# A nanobody against ribosomal protein bL9: changes at the interface, one mutant at a time

An arginine sits in a short loop of this target, between the end of a helix and the start of a strand, offering a long, positively charged side chain and an exposed stretch of backbone. Keep an eye on it, because much of the binder's third loop gathers there. The target is bL9, a protein of the large ribosomal subunit, here from Synechococcus sp. The binder is a nanobody. Treat every structure and every effect on binding as a reasonable guess from a prediction model; nothing here is measured.

Target sequence: MAKDVQVMLRQAVPGLGKPGEVVSVRPGYARNYLFPRQMAVRLTPGLLKEQQMRREQEAARKLAEKQQAENYKKALETIGRFVIRKKVGEKDLLFGQVTASDIAEVVLATSGLDIDRRNVLLDEEIKKTGVYLVQVKLHPEVTATLRIQVTPE

Starting nanobody sequence: QVQLVESGGGLVQAGGSLRLSCAASGSLDDFDILGWYRQAPGKQREVVATSFNEDVIIYADSVKGRFTISRDNDKNTVDLQMNNLKPEDTADYYCRAIKISDTYDYLDYWGQGTQVTVSS

Structure prediction before any mutation:
């Protein structure tokens, strides 16, 4: 039995691993199947260093994204309340509703922060004046709670 | 009645630096939000930097790492240090101050602007 060799996968291989993983395989499997199909490459010290640098760069990028989201959350929550003025009919009913776009617009106008309206979570329709708590998903691990005051114009 | 007056604009070569200053007639401590905005010819006014207090500052992506907003309470100014200037930074620059009143009305003050031109 020939001794196993270490290879780095270039793509997902069922039963073996994910792209970028280092796995041990029989030499014939690597030589006759993996290498010709460009599914893996022979592991070298340079390739290991490149893999580690790529992993470190990805981790740093993810941390920076979360930290930026935490700063946005702090800024939004420092403001305390965002005021949206709408035309009002009878009994405090709006002639429409407050939308995610309205919320993104007031945040931009008041604070200069550009948030994506698709990340504004409206669990209930806002059709009356009042104060509403609205969540904005800034990052998978970071959610800001905005206090929205809807008042007659 | 608060007045905001910008200064420090001018002509500078690409790669250069300028420091803008915004003097307020009232105390800057009375405001909840302080910011710098800019408007290039034919474009809409855009945010450059916003300070929610000394510790919470957000910059536009286009100026991160190059611009720094700061407050000088002794001079009662909010300043914008602009480094490594590019031709696309050419614009009128405006200071803005917002106070959120007890009734959550916005008292929104703008300066008259100062022109920055960055030549190639």

Numbers simply count along each chain as shown, not by an antibody scheme. Our arginine is Arg81 of the target. On one side of it runs a helix with Asn71, Tyr72, Lys74, Ala75, Thr78 and Ile79; on the other, strands carry Phe82, Val83, Arg85 and Gln149. A second helix, ending around Ala109, Thr110 and Ser111, leads into Gly112 and Leu113. In the starting model, the nanobody's CDR2 covers the first helix and Leu113, while its CDR3 reaches Arg81, the strands and the second helix. The starting design is our first parent sequence.

1. The first mutant carries F52Y, a substitution in CDR2. The likely effect of F52Y is that binding gets stronger, so Tyr52 joins the parent sequence. Phe52 lies against the target's Ala75, Thr78, Ile79, Ser111 and Leu113. Tyr52 keeps all of those neighbors and adds a hydrogen bond to the backbone of Ser111. The plausible reason is that a tyrosine keeps the aromatic ring and brings a hydroxyl to a spot that can use one.

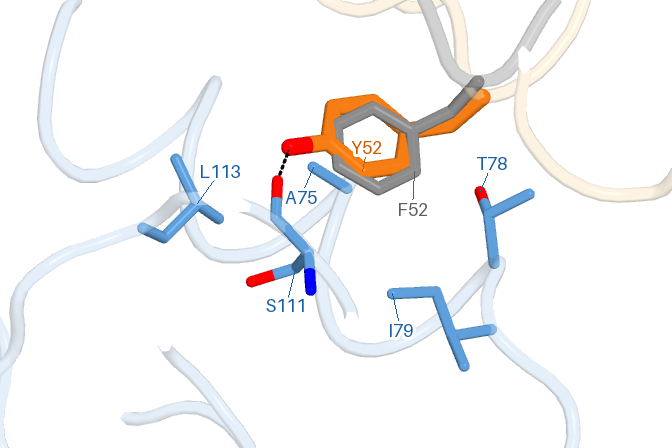
Close-up of F52Y with target residues Ala75, Thr78, Ile79, Ser111 and Leu113; the old side chain is gray, the new one orange and the target's residues blue. Dashes in these pictures mark polar contacts in a single prediction; the discussion ignores those that don't recur across predictions.

2. The next mutant carries I58V, at the far end of CDR2. Following I58V, the modelled complex shows impaired binding, and the parent sequence keeps Ile58. That isoleucine rests on the target's Asn71, Tyr72, Ala75 and Leu113; Val58 holds on to all but Ala75. Elsewhere, the binder's Lys64 gains a hydrogen bond to Gln68 of the target, and Tyr106 loses its packing on Val83. Valine is one carbon smaller, so it probably fills this greasy patch less well.

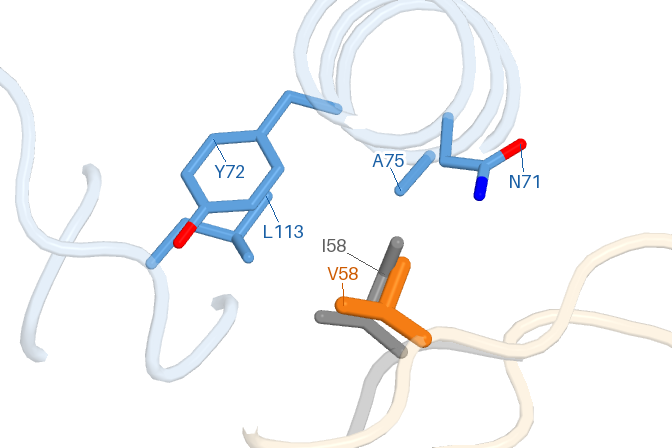
Close-up of I58V with target residues Asn71, Tyr72, Ala75 and Leu113.

3. Now a double mutant in CDR3, Y104A/Y106F. With Y104A/Y106F in place, the target is predicted to be engaged about as well as by the parent sequence, which stays as it is. Tyr104 hydrogen-bonds to Arg81 and packs on Arg81, Val83 and Gln149; Ala104 only grazes Val83 and Arg85. Tyr106 hydrogen-bonds to Thr110 and to the backbone of Arg81 and Val83, while Phe106, without a hydroxyl, keeps just a light touch on Thr110. So much contact disappears at so little predicted cost that the contacts don't explain the result.

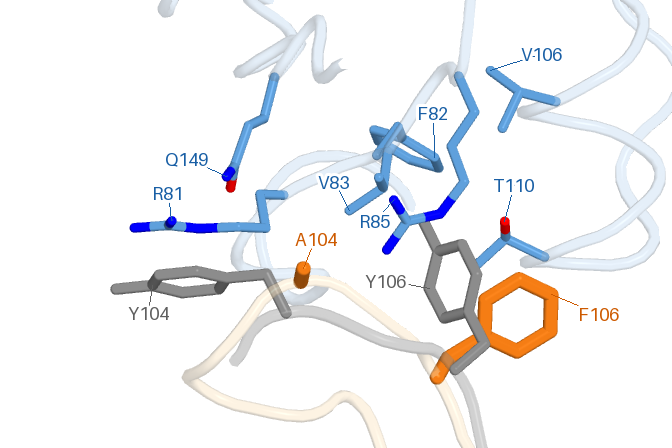
Close-up of Y104A/Y106F with target residues Arg81, Phe82, Val83, Arg85, Val106, Thr110 and Gln149.

4. This mutant carries R96Q, at the start of CDR3. With R96Q in place, predicted binding falls sharply, and Arg96 stays. In the parent sequence, the Arg96 side chain hydrogen-bonds to the backbone of Ala109, on the target's second helix. For Gln96 the model settles on no reliable placement, so there are no new contacts to read. Glutamine is still polar, but it is shorter and has no charge; one or both of those differences may be what hurts.

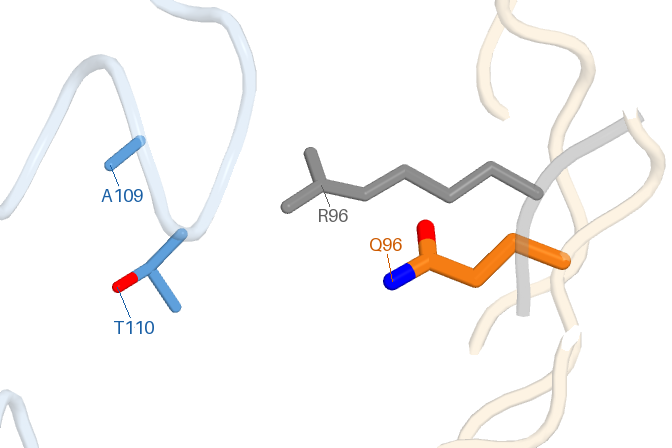
Close-up of R96Q with target residues Ala109 and Thr110.

5. Back to position 106 in CDR3, with the single substitution Y106W. Our model suggests that Y106W hinders recognition of the target, and it is not carried forward. Tyr106 bonds to Thr110 and to the backbone of Arg81 and Val83, and also packs on Val83 and Thr110. Trp106 keeps only the packing on Thr110. The larger aromatic ring doesn't seem to make up for the lost hydrogen bonds, though the Y104A/Y106F mutant loses the same bonds without a clear penalty, so hold that reading loosely.

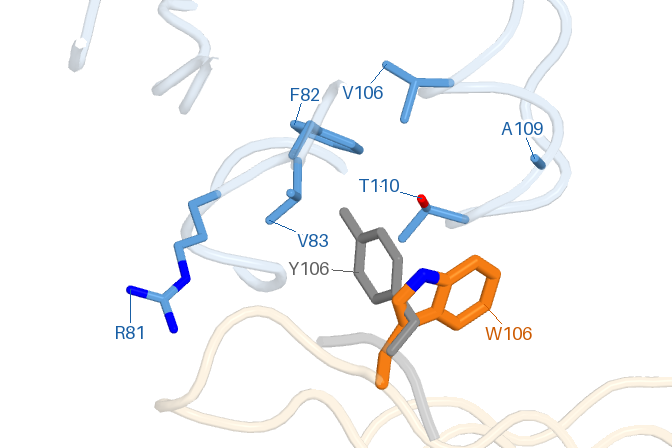
Close-up of Y106W with target residues Arg81, Phe82, Val83, Val106, Ala109 and Thr110.

6. Next door in CDR3, the substitution is D105Q. Our calculations indicate that D105Q is roughly neutral toward complex formation with the target, and the parent sequence keeps its aspartate. Asp105 forms a salt bridge with the target's Arg85, on a strand. Gln105 has no charge to offer and makes only slight contact with the same arginine. A salt bridge looks valuable on paper, but here the prediction implies that this one adds little.

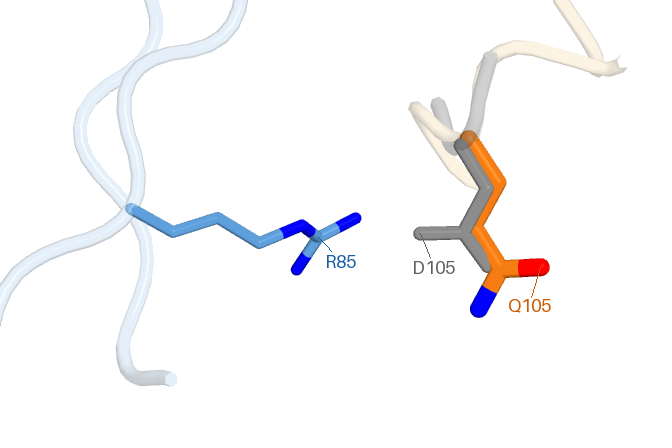
Close-up of D105Q with target residue Arg85.

7. We return to CDR2 for Y52E, at the position that opened the series. The likely effect of Y52E is that binding gets much weaker, and Tyr52 stays. Tyr52 packs on Ala75, Thr78, Ile79, Ser111 and Leu113 and hydrogen-bonds to the backbone of Ser111. Glu52 has no trustworthy modelled position. The simplest inference is that a negative charge is a poor match for a pocket lined largely by alanine, isoleucine and leucine.

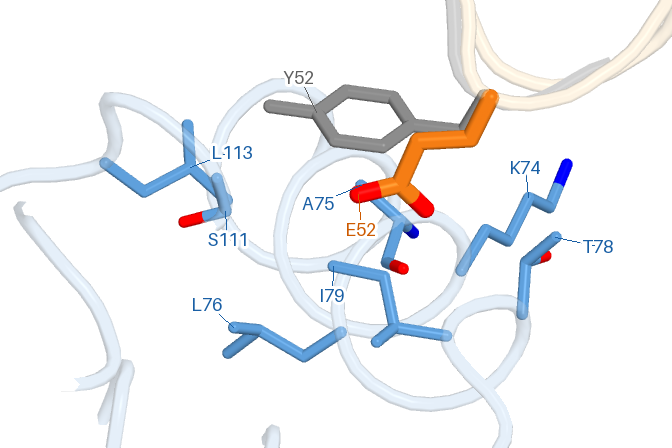
Close-up of Y52E, the mutant laid onto the earlier design's pose, with target residues Lys74, Ala75, Leu76, Thr78, Ile79, Ser111 and Leu113.

8. Another double mutant, again in CDR2: N53Q/V56D. Following N53Q/V56D, the modelled complex shows severely impaired binding, so neither substitution is kept. Asn53 makes only marginal contact with Thr78, while Val56 packs on Lys74 and Ala75 of the first helix. An aspartate near Lys74 might sound attractive, yet the model finds no dependable arrangement for either new side chain. Asp56 does replace a greasy contact with a charge, which may matter, but the two changes come together and the blame can't be divided.

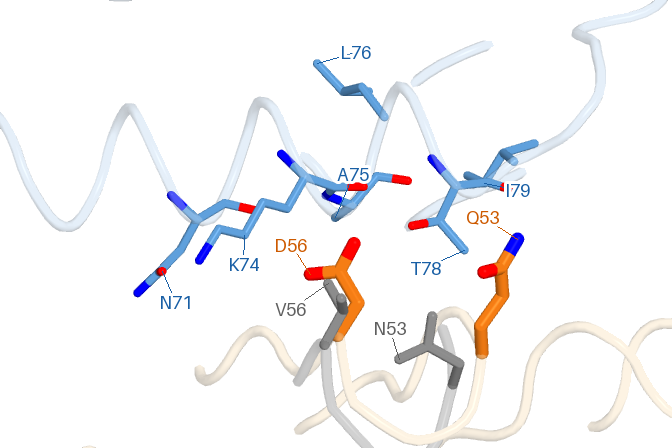
Close-up of N53Q/V56D, the mutant laid onto the earlier design's pose, with target residues Asn71, Lys74, Ala75, Leu76, Thr78 and Ile79.

9. In CDR3 once more, the mutant is Y104W/Y106K. With Y104W/Y106K in place, the target is predicted to be engaged far worse than by the parent sequence, which keeps both tyrosines. Those tyrosines bond with Arg81, and between them they pack on Arg81, Val83, Thr110 and Gln149. Neither replacement gets a believable pose. Lys106 would bring a positive charge toward a region that already holds Arg81, a likely source of repulsion, but Trp104 changes at the same time, so the cause stays open.

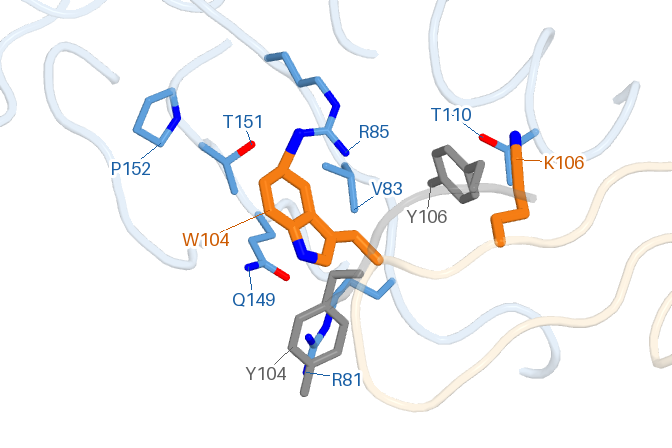
Close-up of Y104W/Y106K with target residues Arg81, Val83, Arg85, Thr110, Gln149, Thr151 and Pro152.

10. The same two positions, now as Y104R/Y106F. With Y104R/Y106F in place, predicted binding falls, and the parent sequence is unchanged. Arg104 keeps a hydrogen bond to Arg81, but through its own backbone, and the packing of Tyr104 is gone. Phe106 packs only on Thr110. Two small gains appear: Val56 reaches Asn71, and the backbone of Thr103 bonds to Arg81. Compare the Y104A/Y106F mutant, which shares Phe106 and holds level: beside that phenylalanine, arginine looks worse than alanine at 104, perhaps because it adds positive charge near Arg81.

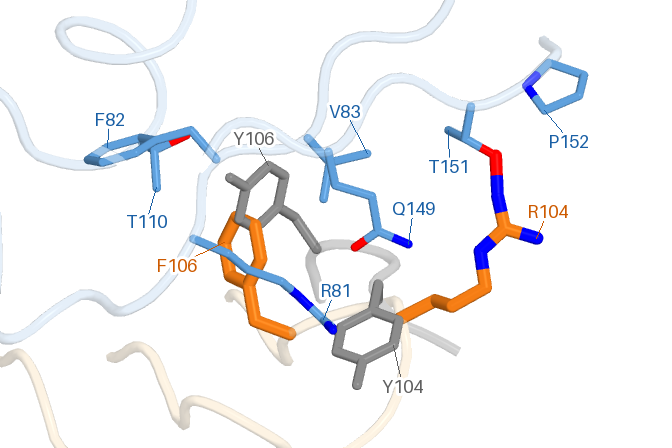
Close-up of Y104R/Y106F with target residues Arg81, Phe82, Val83, Thr110, Gln149, Thr151 and Pro152.

11. A single substitution at 106 follows, Y106L. Our model suggests that Y106L hinders recognition of the target, and Tyr106 remains. Leu106 still packs on Thr110, but the hydrogen bonds to Thr110 and to the backbone of Arg81 and Val83 are lost, as is the packing on Val83. Around it, Tyr52 lets go of Ile79, Val56 trades Ala75 for Asn71, and Tyr104 loses its bond to Arg81. Leucine is greasy but has neither ring nor hydroxyl, and losing that polar group is a reasonable suspect.

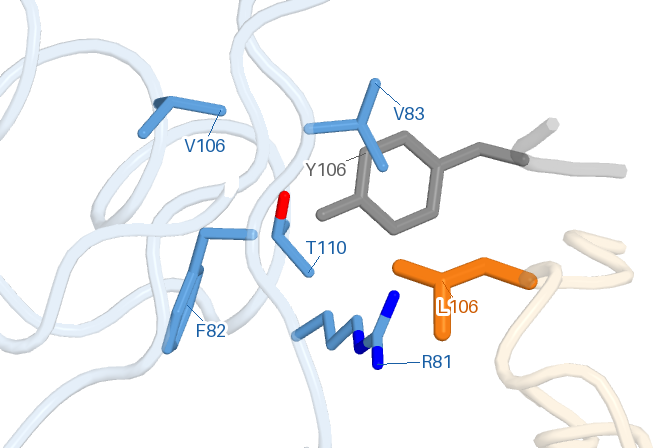
Close-up of Y106L with target residues Arg81, Phe82, Val83, Val106 and Thr110.

12. This mutant joins two loops: Y52I in CDR2 and I100V in CDR3. Our calculations indicate that Y52I/I100V favors complex formation with the target, and both substitutions enter the parent sequence. Ile52 keeps Ala75, Ile79 and Ser111 but gives up Thr78, Leu113 and the tyrosine's hydrogen bond. Val100 now packs on Ile79 and Arg81, which Ile100 hardly meets. The whole pose shifts as well: Tyr37 bonds to the backbone of Ala109, Thr50 to the backbone of Ser111, and Val47 reaches Leu108. In exchange, Val56 leaves Lys74, Ile58 leaves Asn71, and Tyr104 loses its bond to Arg81. Perhaps the new contacts outweigh the old, but the two substitutions can't be credited separately.

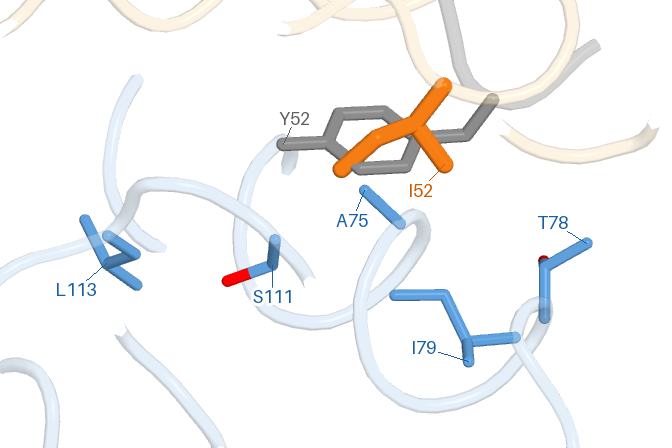
Close-up of Y52I with target residues Ala75, Thr78, Ile79, Ser111 and Leu113.

13. On this new parent sequence, R96Q comes up again in CDR3. The likely effect of R96Q is that binding gets much weaker, so Arg96 stays. Its side chain still bonds to the backbone of Ala109 in the shifted pose, and Gln96 again has no position the model trusts. The same substitution gives the same large loss on two different parents, which strengthens the inference that glutamine's shorter, uncharged side chain can't stand in for arginine.

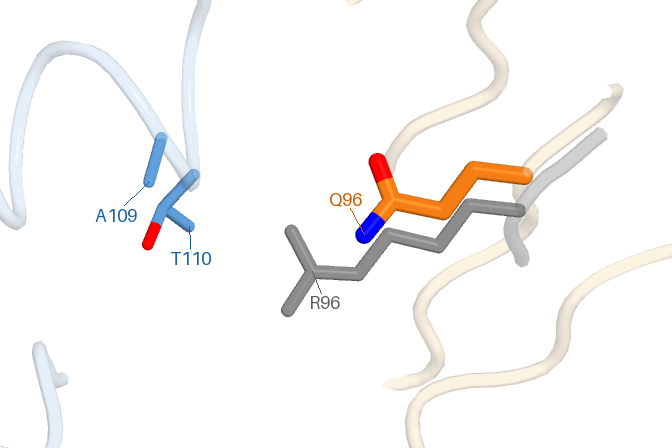
Close-up of R96Q with target residues Ala109 and Thr110.

14. Position 106 also returns, this time with Y106F alone. Following Y106F, the modelled complex shows impaired binding, and the tyrosine is retained. In the current pose, Tyr106 hydrogen-bonds to the backbone of Arg81 and Phe82 and packs on Arg81, Phe82, Val83 and Thr110. Phe106 is left with Val83. Since the two side chains differ only by a hydroxyl, the lost hydrogen bonds are the likely cause on this parent.

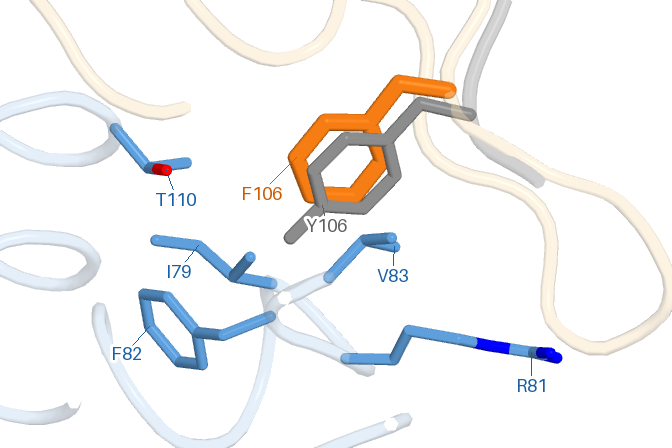
Close-up of Y106F with target residues Ile79, Arg81, Phe82, Val83 and Thr110.

15. The CDR2 substitution I58V gets a second hearing too. With I58V in place, the target is predicted to be engaged worse than by the parent sequence, and Ile58 stays. Ile58 now packs on Tyr72, Gly112 and Leu113; Val58 keeps the last two and loses Tyr72. As on the earlier parent, a slightly smaller side chain gives up one neighbor, which fits the idea that size matters here.

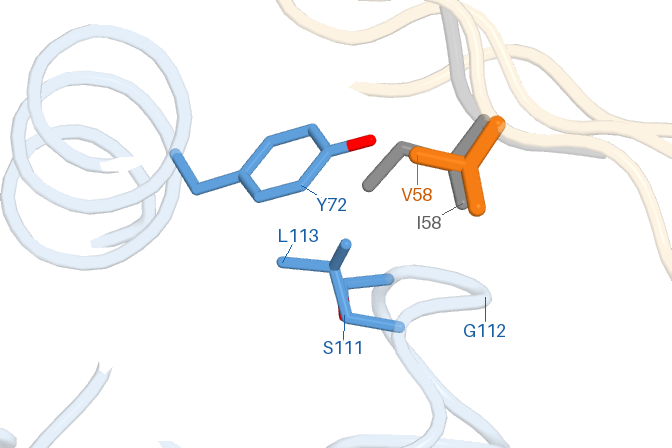
Close-up of I58V with target residues Tyr72, Ser111, Gly112 and Leu113.

16. The last mutant carries S101V, in the middle of CDR3. With S101V in place, predicted binding falls steeply, and Ser101 is kept. Ser101 bonds to Arg81 through its own backbone, not its side chain. Valine has a backbone too, so the contact alone doesn't explain the loss, and Val101 has no confident placement to inspect. A small polar residue becomes a bulkier greasy one, and this stretch of loop may not accommodate that.

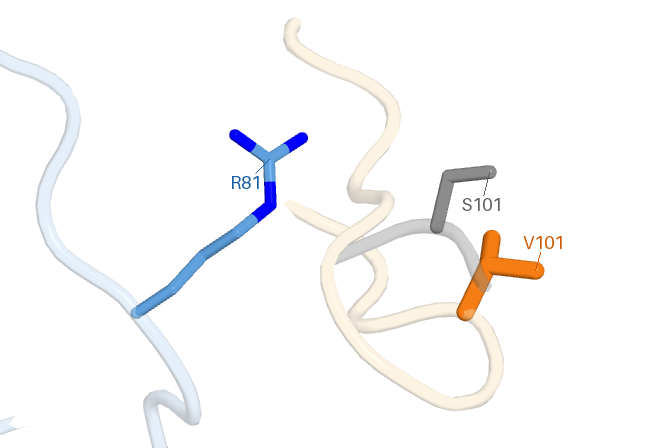
Close-up of S101V with target residue Arg81.

The best design overall is therefore the parent sequence from the Y52I/I100V mutant. It differs from the start only by Ile52 and Val100, and it is predicted to bind far better, with moderate confidence in the modelled interface.

Final nanobody sequence: QVQLVESGGGLVQAGGSLRLSCAASGSLDDFDILGWYRQAPGKQREVVATSINEDVIIYADSVKGRFTISRDNDKNTVDLQMNNLKPEDTADYYCRAIKVSDTYDYLDYWGQGTQVTVSS

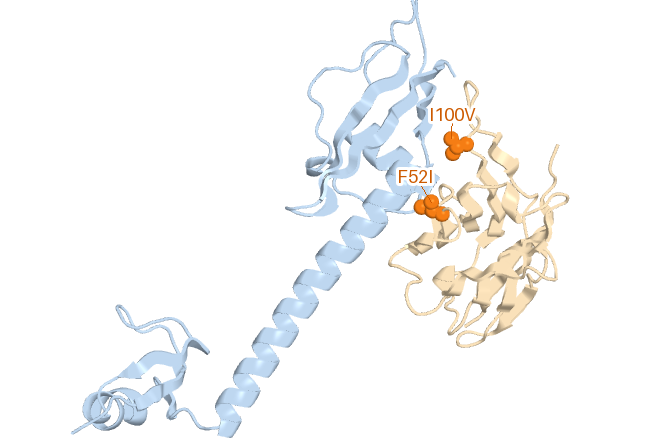
The whole final complex, with the target in pale blue, the binder in pale orange, and the side chains that differ from the start as orange spheres.

So what does this target want from a binder? Start with Arg96: the predictions favor a long, charged side chain that can bond to the backbone of Ala109, and glutamine fails badly on both parents. At 58, they favor isoleucine over valine, to fill the space by Tyr72 and Leu113. At 52, they favor an uncharged side chain with some bulk against Ala75 and Ile79. Tyrosine beats phenylalanine there, glutamate is very poor, and isoleucine does well together with Val100, though its own share is unknown.

Around Arg81, the predictions favor tyrosine at 106, with a ring to pack and a hydroxyl to bond. Tryptophan and leucine lose out on the earlier parent and phenylalanine on the later one; the level result for phenylalanine beside Ala104 is a reminder that context counts. Keep Ser101 small and polar. Position 104 seems more forgiving, at least of alanine alongside Phe106, but extra positive charge near Arg81 looks risky. The Asp105 salt bridge appears dispensable, on the one parent where it is tested. Finally, be wary of placing a negative charge on the greasy face of the first helix: glutamate at 52 points that way, and aspartate at 56 agrees, though it is only seen together with a change at 53.